Researcher: The target is a BAH domain-containing protein from Rhodosorus marinus.

Target sequence: MDTDVGDYVVCSSPEYMGTTGRIVHIERNGSDPCMKLKWYWGFYEILRNIDMTGKPPIEIGELYATTTEKKLPANVTMRKIRITSKDVFDTLPQTGKGTQLFFCRFVCSLSDKKLTEAKEEDLDFEPSPRKRKAEEVDDADDRVHPSTRSGKQ

Starting minibinder sequence: QKPYDILYERVKNGGVKPVIKVLIKILEKLLKHMEDDDKDKKIVKQIIKLLKKQLEENVLDEVAVKQAIAFLKSLDVPEEVVAKYIKQ

Modelled complex:
Amino acid sequence: MDTDVGDYVVCSSPEYMGTTGRIVHIERNGSDPCMKLKWYWGFYEILRNIDMTGKPPIEIGELYATTTEKKLPANVTMRKIRITSKDVFDTLPQTGKGTQLFFCRFVCSLSDKKLTEAKEEDLDFEPSPRKRKAEEVDDADDRVHPSTRSGKQ
Amino acid sequence: QKPYDILYERVKNGGVKPVIKVLIKILEKLLKHMEDDDKDKKIVKQIIKLLKKQLEENVLDEVAVKQAIAFLKSLDVPEEVVAKYIKQ
């Protein structure tokens, strides 16, 4: 299975079974071949580390973004997955949900043990169609790059 | 060979639903014997709820199931008990 930096993956090796994240670095050469993931947490990591009182229940197919990297051997077996916003996830067919397609609503701060709502700018997955449409409702002729313009309201 | 490895292999090979059923049975049994102030009791209840929802909605969450197996192993449930429910 071909994977590269930027891919979202789930691991299938026994020692890393179910570990999920986005590949941010691959070192194939040298004395310590490795891979680094921007780590995403599943329900077990959340339940063990986060007080969920007052938070929405964990849902099927939900993953939690973190600011932590996880190092793996470069030869760990893994497969590509897709992580979307909740809004996008709900519009997609059921096929593949929970195996190939997951969603993220929250960012987990490991140091604070807190969840905050994920923002489009904090995530590198496809933004909500409603939000993207609002950004493009302005005069559509020769607009500058929408991602870098401050003050666009 | 080892019961937990059998569960992992079944999940890997697409037999996720039977594994969910085994996990629910074991966890419900454990829950009945846990003290009300046991810190893990709340976690067990939440895992059971999530696993049952997967069966009810016929939507599987492979990451959640793999992590439920890891949690069960962390509770030191005797391998012979797990094996009993695997064969069931």
């Amino acid at each position: 299975m071909d994977t590269d930096v930027g891919d979202y993956v789930v691991c299938s090796s026994p020692e890393y079974m179910g570990t999920t994240g986005r590949i941010v670095h691959i070192e194939r050469n040298g004395s310590d071949p490795c891979m680094k993931l921007k780590w995403y947490w599943g329900f077990y990591e959340i339940l063990r580390n986060i007080d969920m009182t007052g938070k929405p229940p964990i849902e099927i197919g939900e993953l939690y973004a973190t600011t932590t990297e996880k190092k793996l051997p470069a030869n760990v077996t893994m497969r590509k997955i897709r992580i979307t916003s909740k809004d996008v996830f709900d519009t997609l067919p059921q096929t593949g949900k929970g195996t190939q397609l997951f969603f993220c609503r929250f960012v987990c701060s490991l140091s604070d043990k807190k969840l905050t709502e994920a923002k489009e700018e904090d995530l590198d997955f496809e933004p909500s169609p409603r939000k993207r449409k609002a950004e493009e409702v302005d005069d559509a002729d020769d607009r500058v790059h929408p991602s870098t313009r401050s003050g666009k309201q | 060979q080892k019961p937990y490895d059998i569960l992992y292999e079944r999940v890997k090979n697409g037999g996720v639903k039977p594994v969910i059923k085994v996990l629910i049975k074991i966890l419900e049994k454990l829950l009945k014997h846990m003290e009300d102030d046991d810190k893990d009791k709340k976690i067990v209840k939440q895992i059971i709820k999530l696993l049952k929802k997967q069966l009810e909605e016929n939507v599987l969450d492979e990451v959640a199931v793999k992590q439920a197996i890891a949690f069960l192993k962390s509770l030191d449930v005797p391998e012979e008990v797990v094996a009993k429910y695997i064969k069931q």

Modeller: All structures and effects on binding here are computed, so they are presumably sensible estimates rather than measurements.

Researcher: What happens with Asp61 to Ile, in the binder's loop before helix 4?

Modeller: Computed binding goes down. Asp61 hydrogen-bonds to the backbone of target Gly61, whereas Ile can only rest against target Ile60, Gly61 and Phe102. Binder Glu62 also loses its backbone hydrogen bond to target Gly98. Nonpolar contact seems a poor trade for these bonds, so Asp stays.

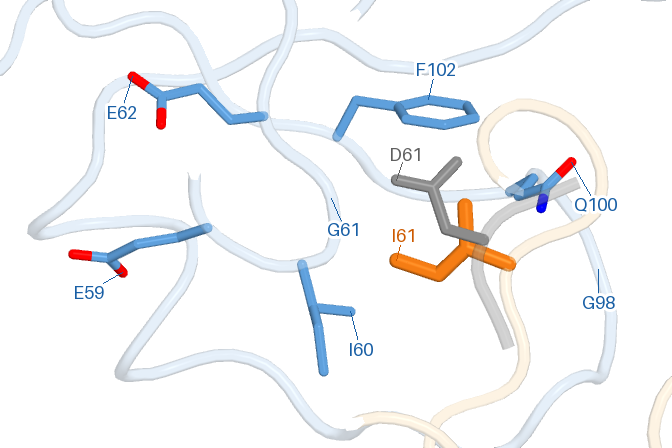
Binder Asp61 to Ile near target Ile60, Gly61 and Phe102, with the old side chain gray, the new one orange and target residues blue. Throughout, dashed lines are the polar contacts of just the one model drawn; some don't hold up in repeat predictions, and the text doesn't count them.

Researcher: And Ile47 to Val in helix 3, Leu60 to Asn in the loop and Glu62 to Thr in helix 4?

Modeller: That step ranks lower. Val47 still touches target Phe43, and the backbone of Asn60 bonds to target Gln100. But Thr62 replaces a salt bridge to target Arg79 with a neutral hydrogen bond and loses the backbone link to Gly98. That may be the cost, though the substitutions aren't separated.

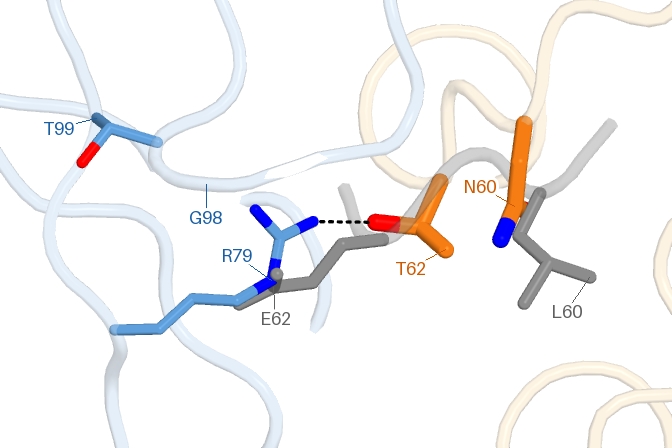
Glu62 to Thr and Leu60 to Asn, with target Arg79, Gly98 and Thr99.

Researcher: What about Leu50 to Tyr, in helix 3?

Modeller: It is computed to be favorable and becomes the current lead. Leu reaches only target Phe43, while the ring extends to Ile58 too, and binder Ile47 picks up target Tyr44. A larger, aromatic side chain apparently covers this hydrophobic patch better.

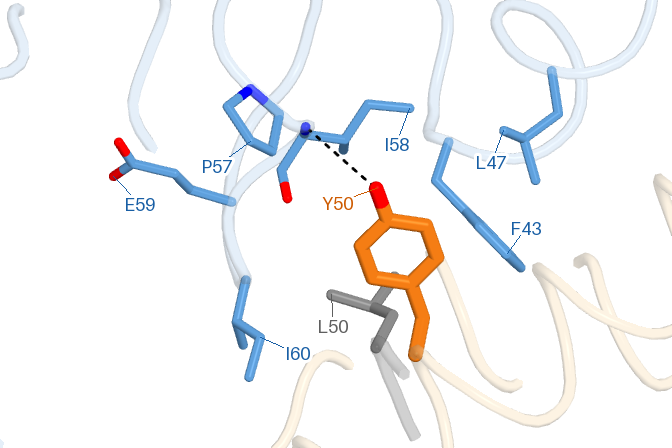
Leu50 to Tyr, with target Phe43, Ile58 and Ile60.

Researcher: Suppose we combine Tyr8 to His in helix 1, Ile43 to Trp in helix 3 and Val59 to His in the loop.

Modeller: The combination is predicted to be damaging, so the current lead stands. Position 8 shifts from target Met17 to Ser12, Trp43 touches target Leu47 as well as Arg48, and His59 keeps target Ile60. Binder Glu62 trades its contacts with target Gly98 and Thr99 for a backbone bond to Gln100. A disturbed loop might be responsible.

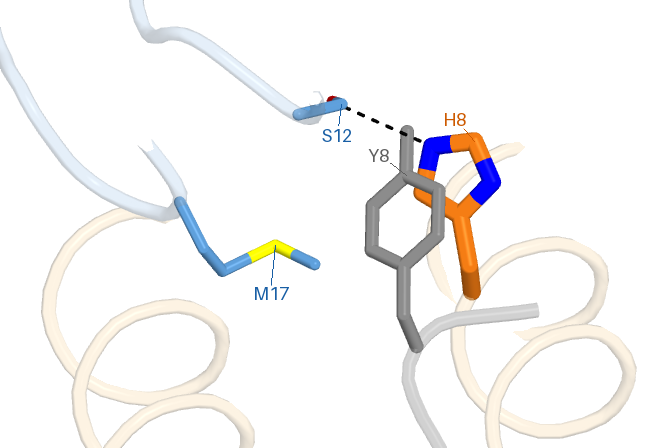
Tyr8 to His, with target Ser12 and Met17.

Researcher: How about Lys53 to Leu in helix 3, Asp61 to Thr, and Lys73 to Leu in helix 4?

Modeller: Computed binding falls, and none is kept. The leucines merely reproduce the lysines' contacts, with target Ile60 and, faintly, Pro14. Thr61 leans on target Phe102, and the bonds to target Gly61 and Gly98 vanish, as with Ile61. Despite gains around target Tyr44 and Arg48, this again suggests that Asp61 helps seat the loop.

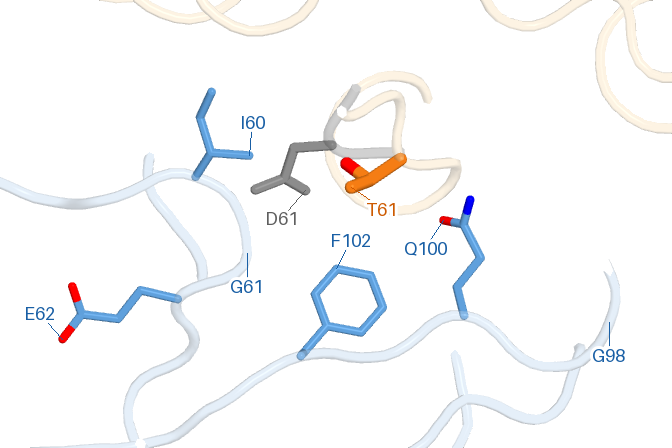
Asp61 to Thr, with target Gly61, Gly98 and Phe102.

Researcher: What of Lys12 to Glu in helix 1, with Phe71 to Ala and Ser74 to Asp in helix 4?

Modeller: This ranks higher, and all three enter the current lead. Positions 12 and 74 previously have no stable partner. Now Glu12 touches target Ser12, and Asp74 lies against target Tyr44 and hydrogen-bonds to it. Ala71 retains contact with that tyrosine, and binder Gln67 settles against target Phe43. Removing the bulky Phe may let the helix fit better, but the credit belongs to the set.

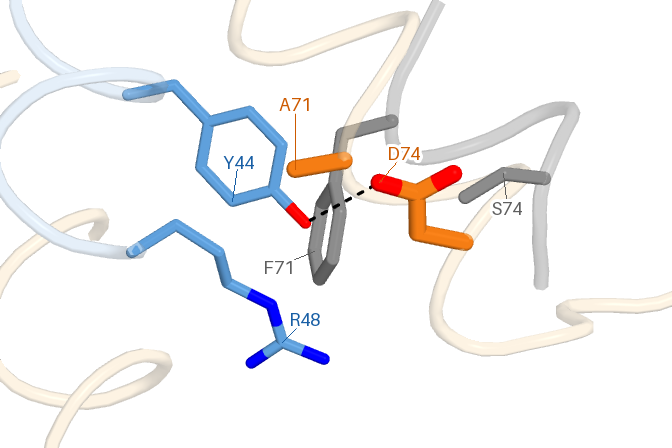
Phe71 to Ala and Ser74 to Asp, with target Tyr44 and Arg48.

Researcher: Take Leu60 to Tyr, plus Val63 to Gln, Lys66 to Trp and Gln67 to Met along helix 4.

Modeller: Together they are computed to be unfavorable and are dropped. Tyr60 remains peripheral, and Trp66 adds target Val10 and Ser12 to the lysine's Met17 and Gly18. Gln63 bonds to the backbone of target Gly18 but brings a polar group beside Leu63 and Phe102. Met67 cannot make the glutamine's hydrogen bonds to target Glu45 and the backbone of Phe43 and Tyr44, plausibly a costly loss.

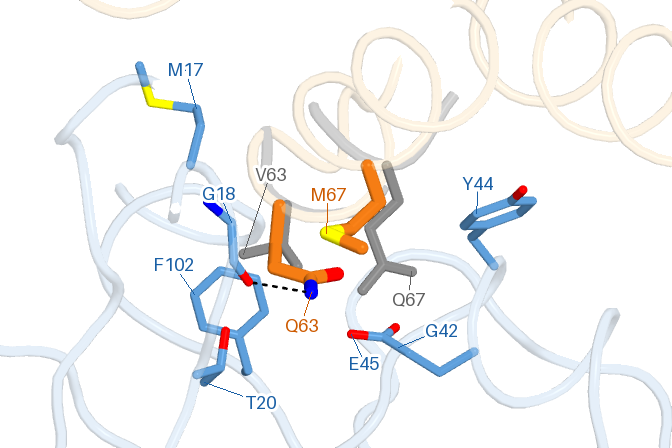
Val63 to Gln and Gln67 to Met, with target Gly18, Tyr44, Glu45 and Phe102.

Researcher: Does Glu12 to Gln matter on its own?

Modeller: It is predicted to be tolerated, with essentially no change. The amide hydrogen-bonds to target Ser12, which Glu simply touches. The negative charge seems dispensable in this design, though Glu stays.

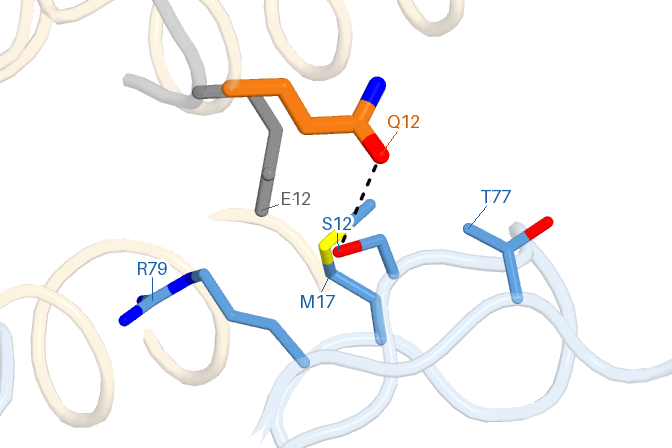
Glu12 to Gln, with target Ser12 and Arg79.

Researcher: And Ile47 to Met, Asn58 to Asp in the loop, and Ala71 to Thr?

Modeller: Computed binding goes down sharply, so we keep the current lead. Met47 holds target Tyr44 but loses Phe43, Thr71 leaves Tyr44, and position 58 has no lasting contact either way. Binder Ile43, Gln67 and Asp74 also lose packing on that target helix. Perhaps the branched Thr fits poorly beside Tyr44, but no single substitution can be blamed.

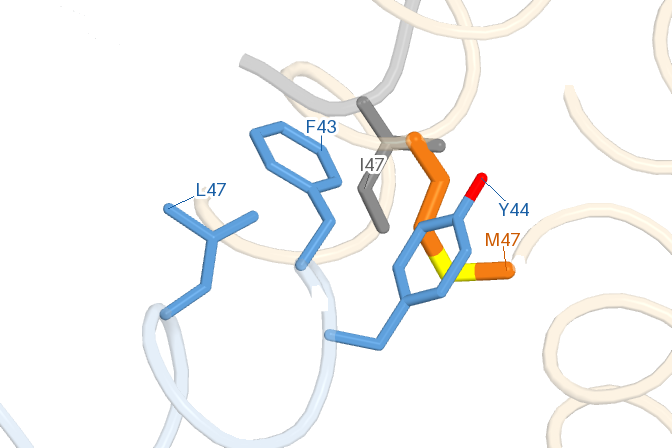
Ile47 to Met, with target Phe43, Tyr44 and Leu47.

Researcher: What does Tyr50 to Phe do?

Modeller: It is predicted to be advantageous and joins the current lead. Both rings lie against target Phe43, Ile58, Glu59 and Ile60, but Phe gives up a hydrogen bond to the Glu59 backbone. Possibly that bond doesn't repay stripping water from the hydroxyl. With Leu ranking below Tyr, a nonpolar ring looks best suited here.

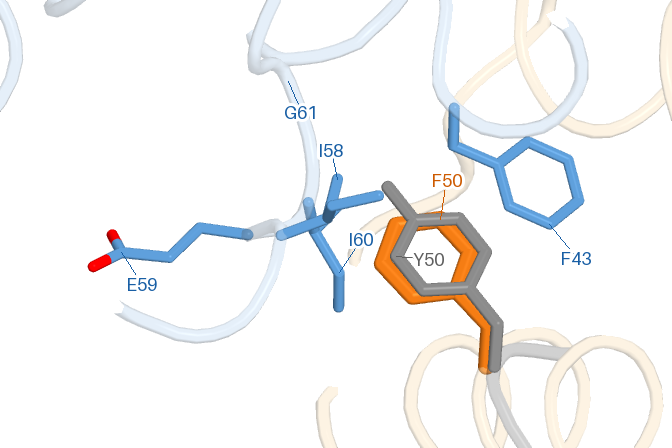
Tyr50 to Phe, with target Phe43, Ile58, Glu59 and Ile60.

Researcher: How does Ala70 to Gly fare, in helix 4?

Modeller: It ranks about level, and Ala remains. Ala only grazes target Tyr44, and Gly has no regular partner. Binder Gln67 loses some packing on target Glu45, but the methyl group seems to contribute little.

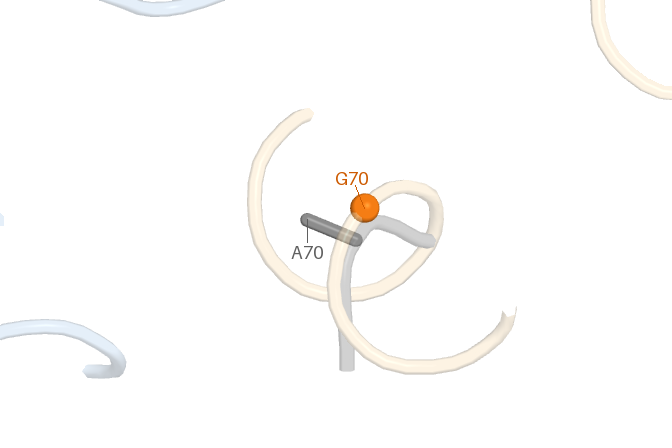
Ala70 to Gly, with no target residue near enough to be drawn.

Researcher: And Val63 to Ala?

Modeller: That one is computed to be unfavorable, so Val stays. Val touches target Leu63 and Phe102, while Ala reaches only Phe102. Binder Gln67 also shifts a hydrogen bond from the backbone of target Phe43 to that of Glu45. Despite new contacts elsewhere, Ala probably leaves this hydrophobic pocket underfilled.

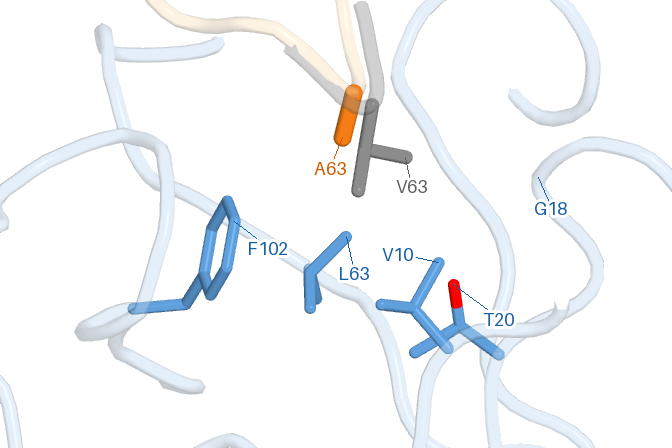
Val63 to Ala, with target Thr20, Leu63 and Phe102.

Researcher: Consider Tyr8 to Ala, Ile47 to Met, Lys66 to Phe and Lys73 to Met together.

Modeller: Computed binding goes up, and the current lead takes all four. Phe66 covers target Val10 and Ser12 as well as Met17 and Gly18, and removes a positive charge near target Arg79, which now forms a salt bridge with binder Glu12. Ala8 keeps target Met17, while the previously unengaged position 73 and binder Asp5 reach target Pro14. More nonpolar contact and less repulsion could explain the shared gain. Met47 holds both target Phe43 and Tyr44 here, so it seems unlikely to explain the earlier sharp drop alone.

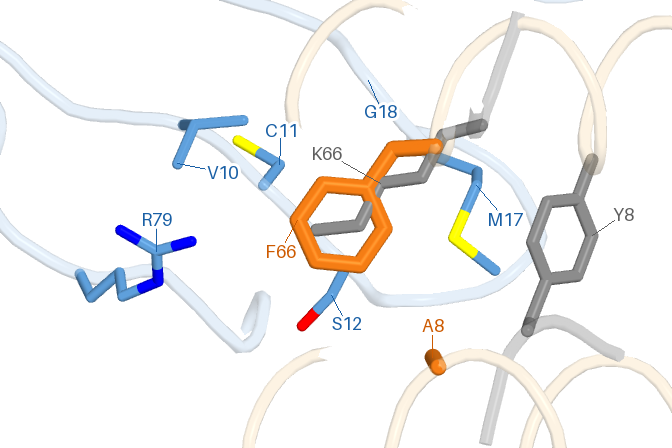
Lys66 to Phe and Tyr8 to Ala, with target Val10, Ser12, Met17, Gly18 and Arg79.

Researcher: What about Glu12 to Lys, Lys53 to Arg, Phe66 to Ile and, also in helix 4, Ala68 to Val?

Modeller: This set ranks lower and is discarded. Lys12 forfeits the salt bridge to target Arg79, and Ile66 no longer reaches target Val10 or Ser12. Arg53 keeps target Ile60, while Val68 loses a marginal contact with target Phe43. The charge reversal and the missing ring are both plausible causes.

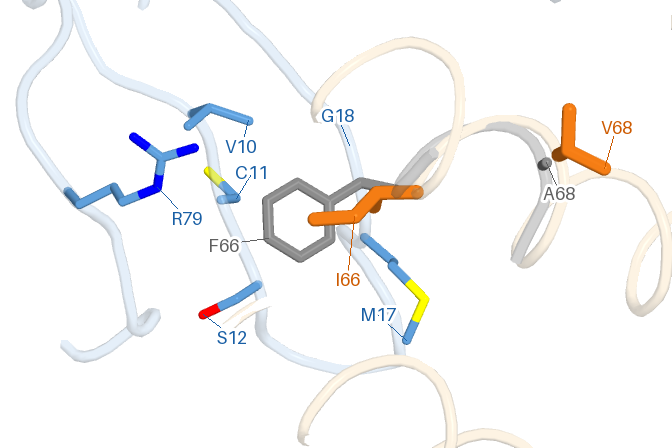
Phe66 to Ile and Ala68 to Val, with target Val10, Ser12, Met17 and Gly18.

Researcher: What is the effect of Asp40 to Asn, in helix 3?

Modeller: Computed binding hardly moves, and Asp is retained. Asn loses the salt bridge to target Arg48 and finds no replacement. That ion pair may be worth little, as is common where water can compete.

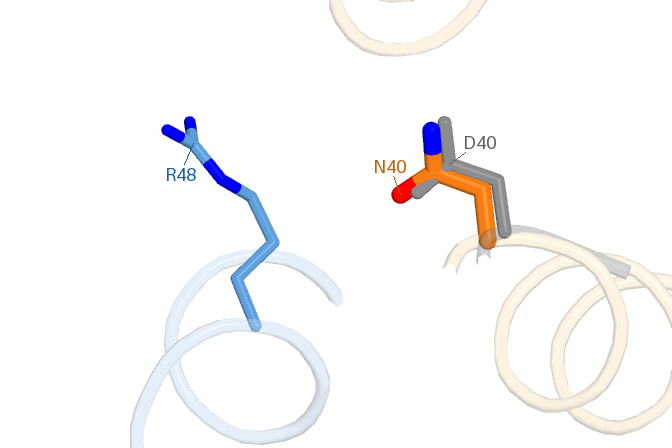
Asp40 to Asn, with target Arg48.

Researcher: And Phe50 to Leu, Glu62 to Asp, Ala68 to Met and Ala71 to Leu?

Modeller: They are predicted to be damaging as a group, leaving the current lead unchanged. Asp62 preserves the glutamate's contacts, but Leu50 loses target Ile58 and Glu59. Met68 presses on target Phe43 and Leu71 on Tyr44, while binder Ala64 and Gln67 lose packing on Phe43, and binder Asp74 its salt bridge to target Arg48. Losing the ring fits the earlier comparisons, and added bulk may also displace helix 4.

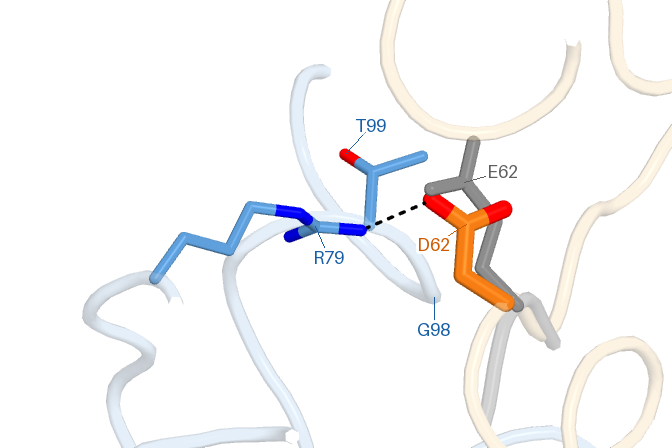
Glu62 to Asp, with target Arg79, Gly98 and Thr99.

Researcher: How do Phe50 to Tyr, Ala71 to Thr and Asp74 to Glu compare?

Modeller: They rank lower and are not adopted. Tyr50 regains its bond to the backbone of target Glu59, but has already ranked below Phe. Glu74 keeps the polar links to target Tyr44 and Arg48 without packing on the tyrosine. Thr71 touches Tyr44, yet binder Gln67 again loses packing on target Phe43, hinting at crowding.

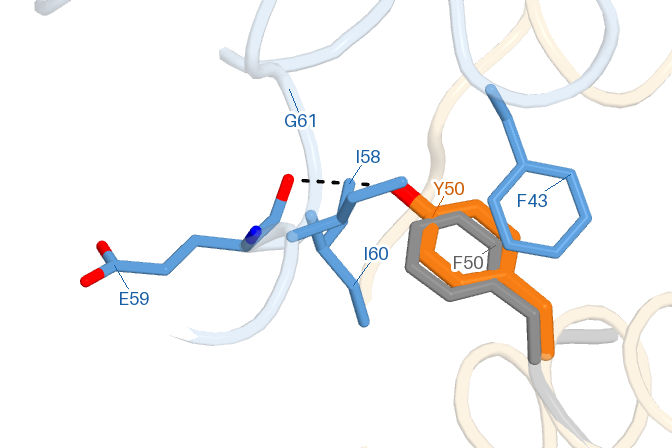
Phe50 to Tyr, with target Phe43, Ile58, Glu59 and Ile60.

Researcher: Which design is best overall?

Modeller: The one carrying Ala8, Glu12, Met47, Phe50, Phe66, Ala71, Met73 and Asp74. It ranks far higher than the start, with a confidently predicted interface.

Its sequence: QKPYDILAERVENGGVKPVIKVLIKILEKLLKHMEDDDKDKKIVKQMIKFLKKQLEENVLDEVAVFQAIAALMDLDVPEEVVAKYIKQ

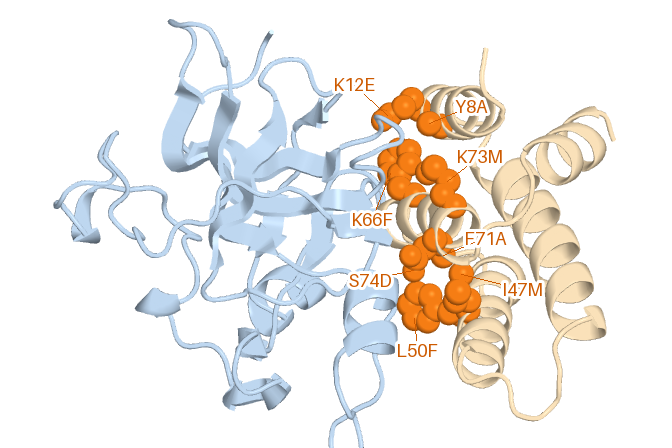
The final complex, with the target pale blue, the binder pale orange and side chains that differ from the start as orange spheres.

Researcher: So what does this target want from a binder?

Modeller: The predictions favor hydrophobic coverage held in place by hydrogen bonds, mainly from helices 3 and 4 and their connecting loop. Single substitutions give the clearest evidence: Phe at binder position 50 against target Phe43, Ile58 and Ile60, Val at 63 against target Leu63 and Phe102, and Asp at 61 bonding to the backbone of target Gly61.

Grouped substitutions suggest, less firmly, Gln at binder position 67 for the backbone of target Phe43 and Tyr44, an acid at 62 for target Arg79, and Phe at 66 over target Val10 and Met17. They also favor a small residue at 71 and Asp at 74 beside target Tyr44. The charge of binder Asp40 and the methyl of Ala70 appear optional.

The predictions argue against shrinking binder positions 50 or 63 and against trading the hydrogen bonds at 61 or 67 for nonpolar contact. More tentatively, they disfavor crowding position 71 or placing positive charge near target Arg79.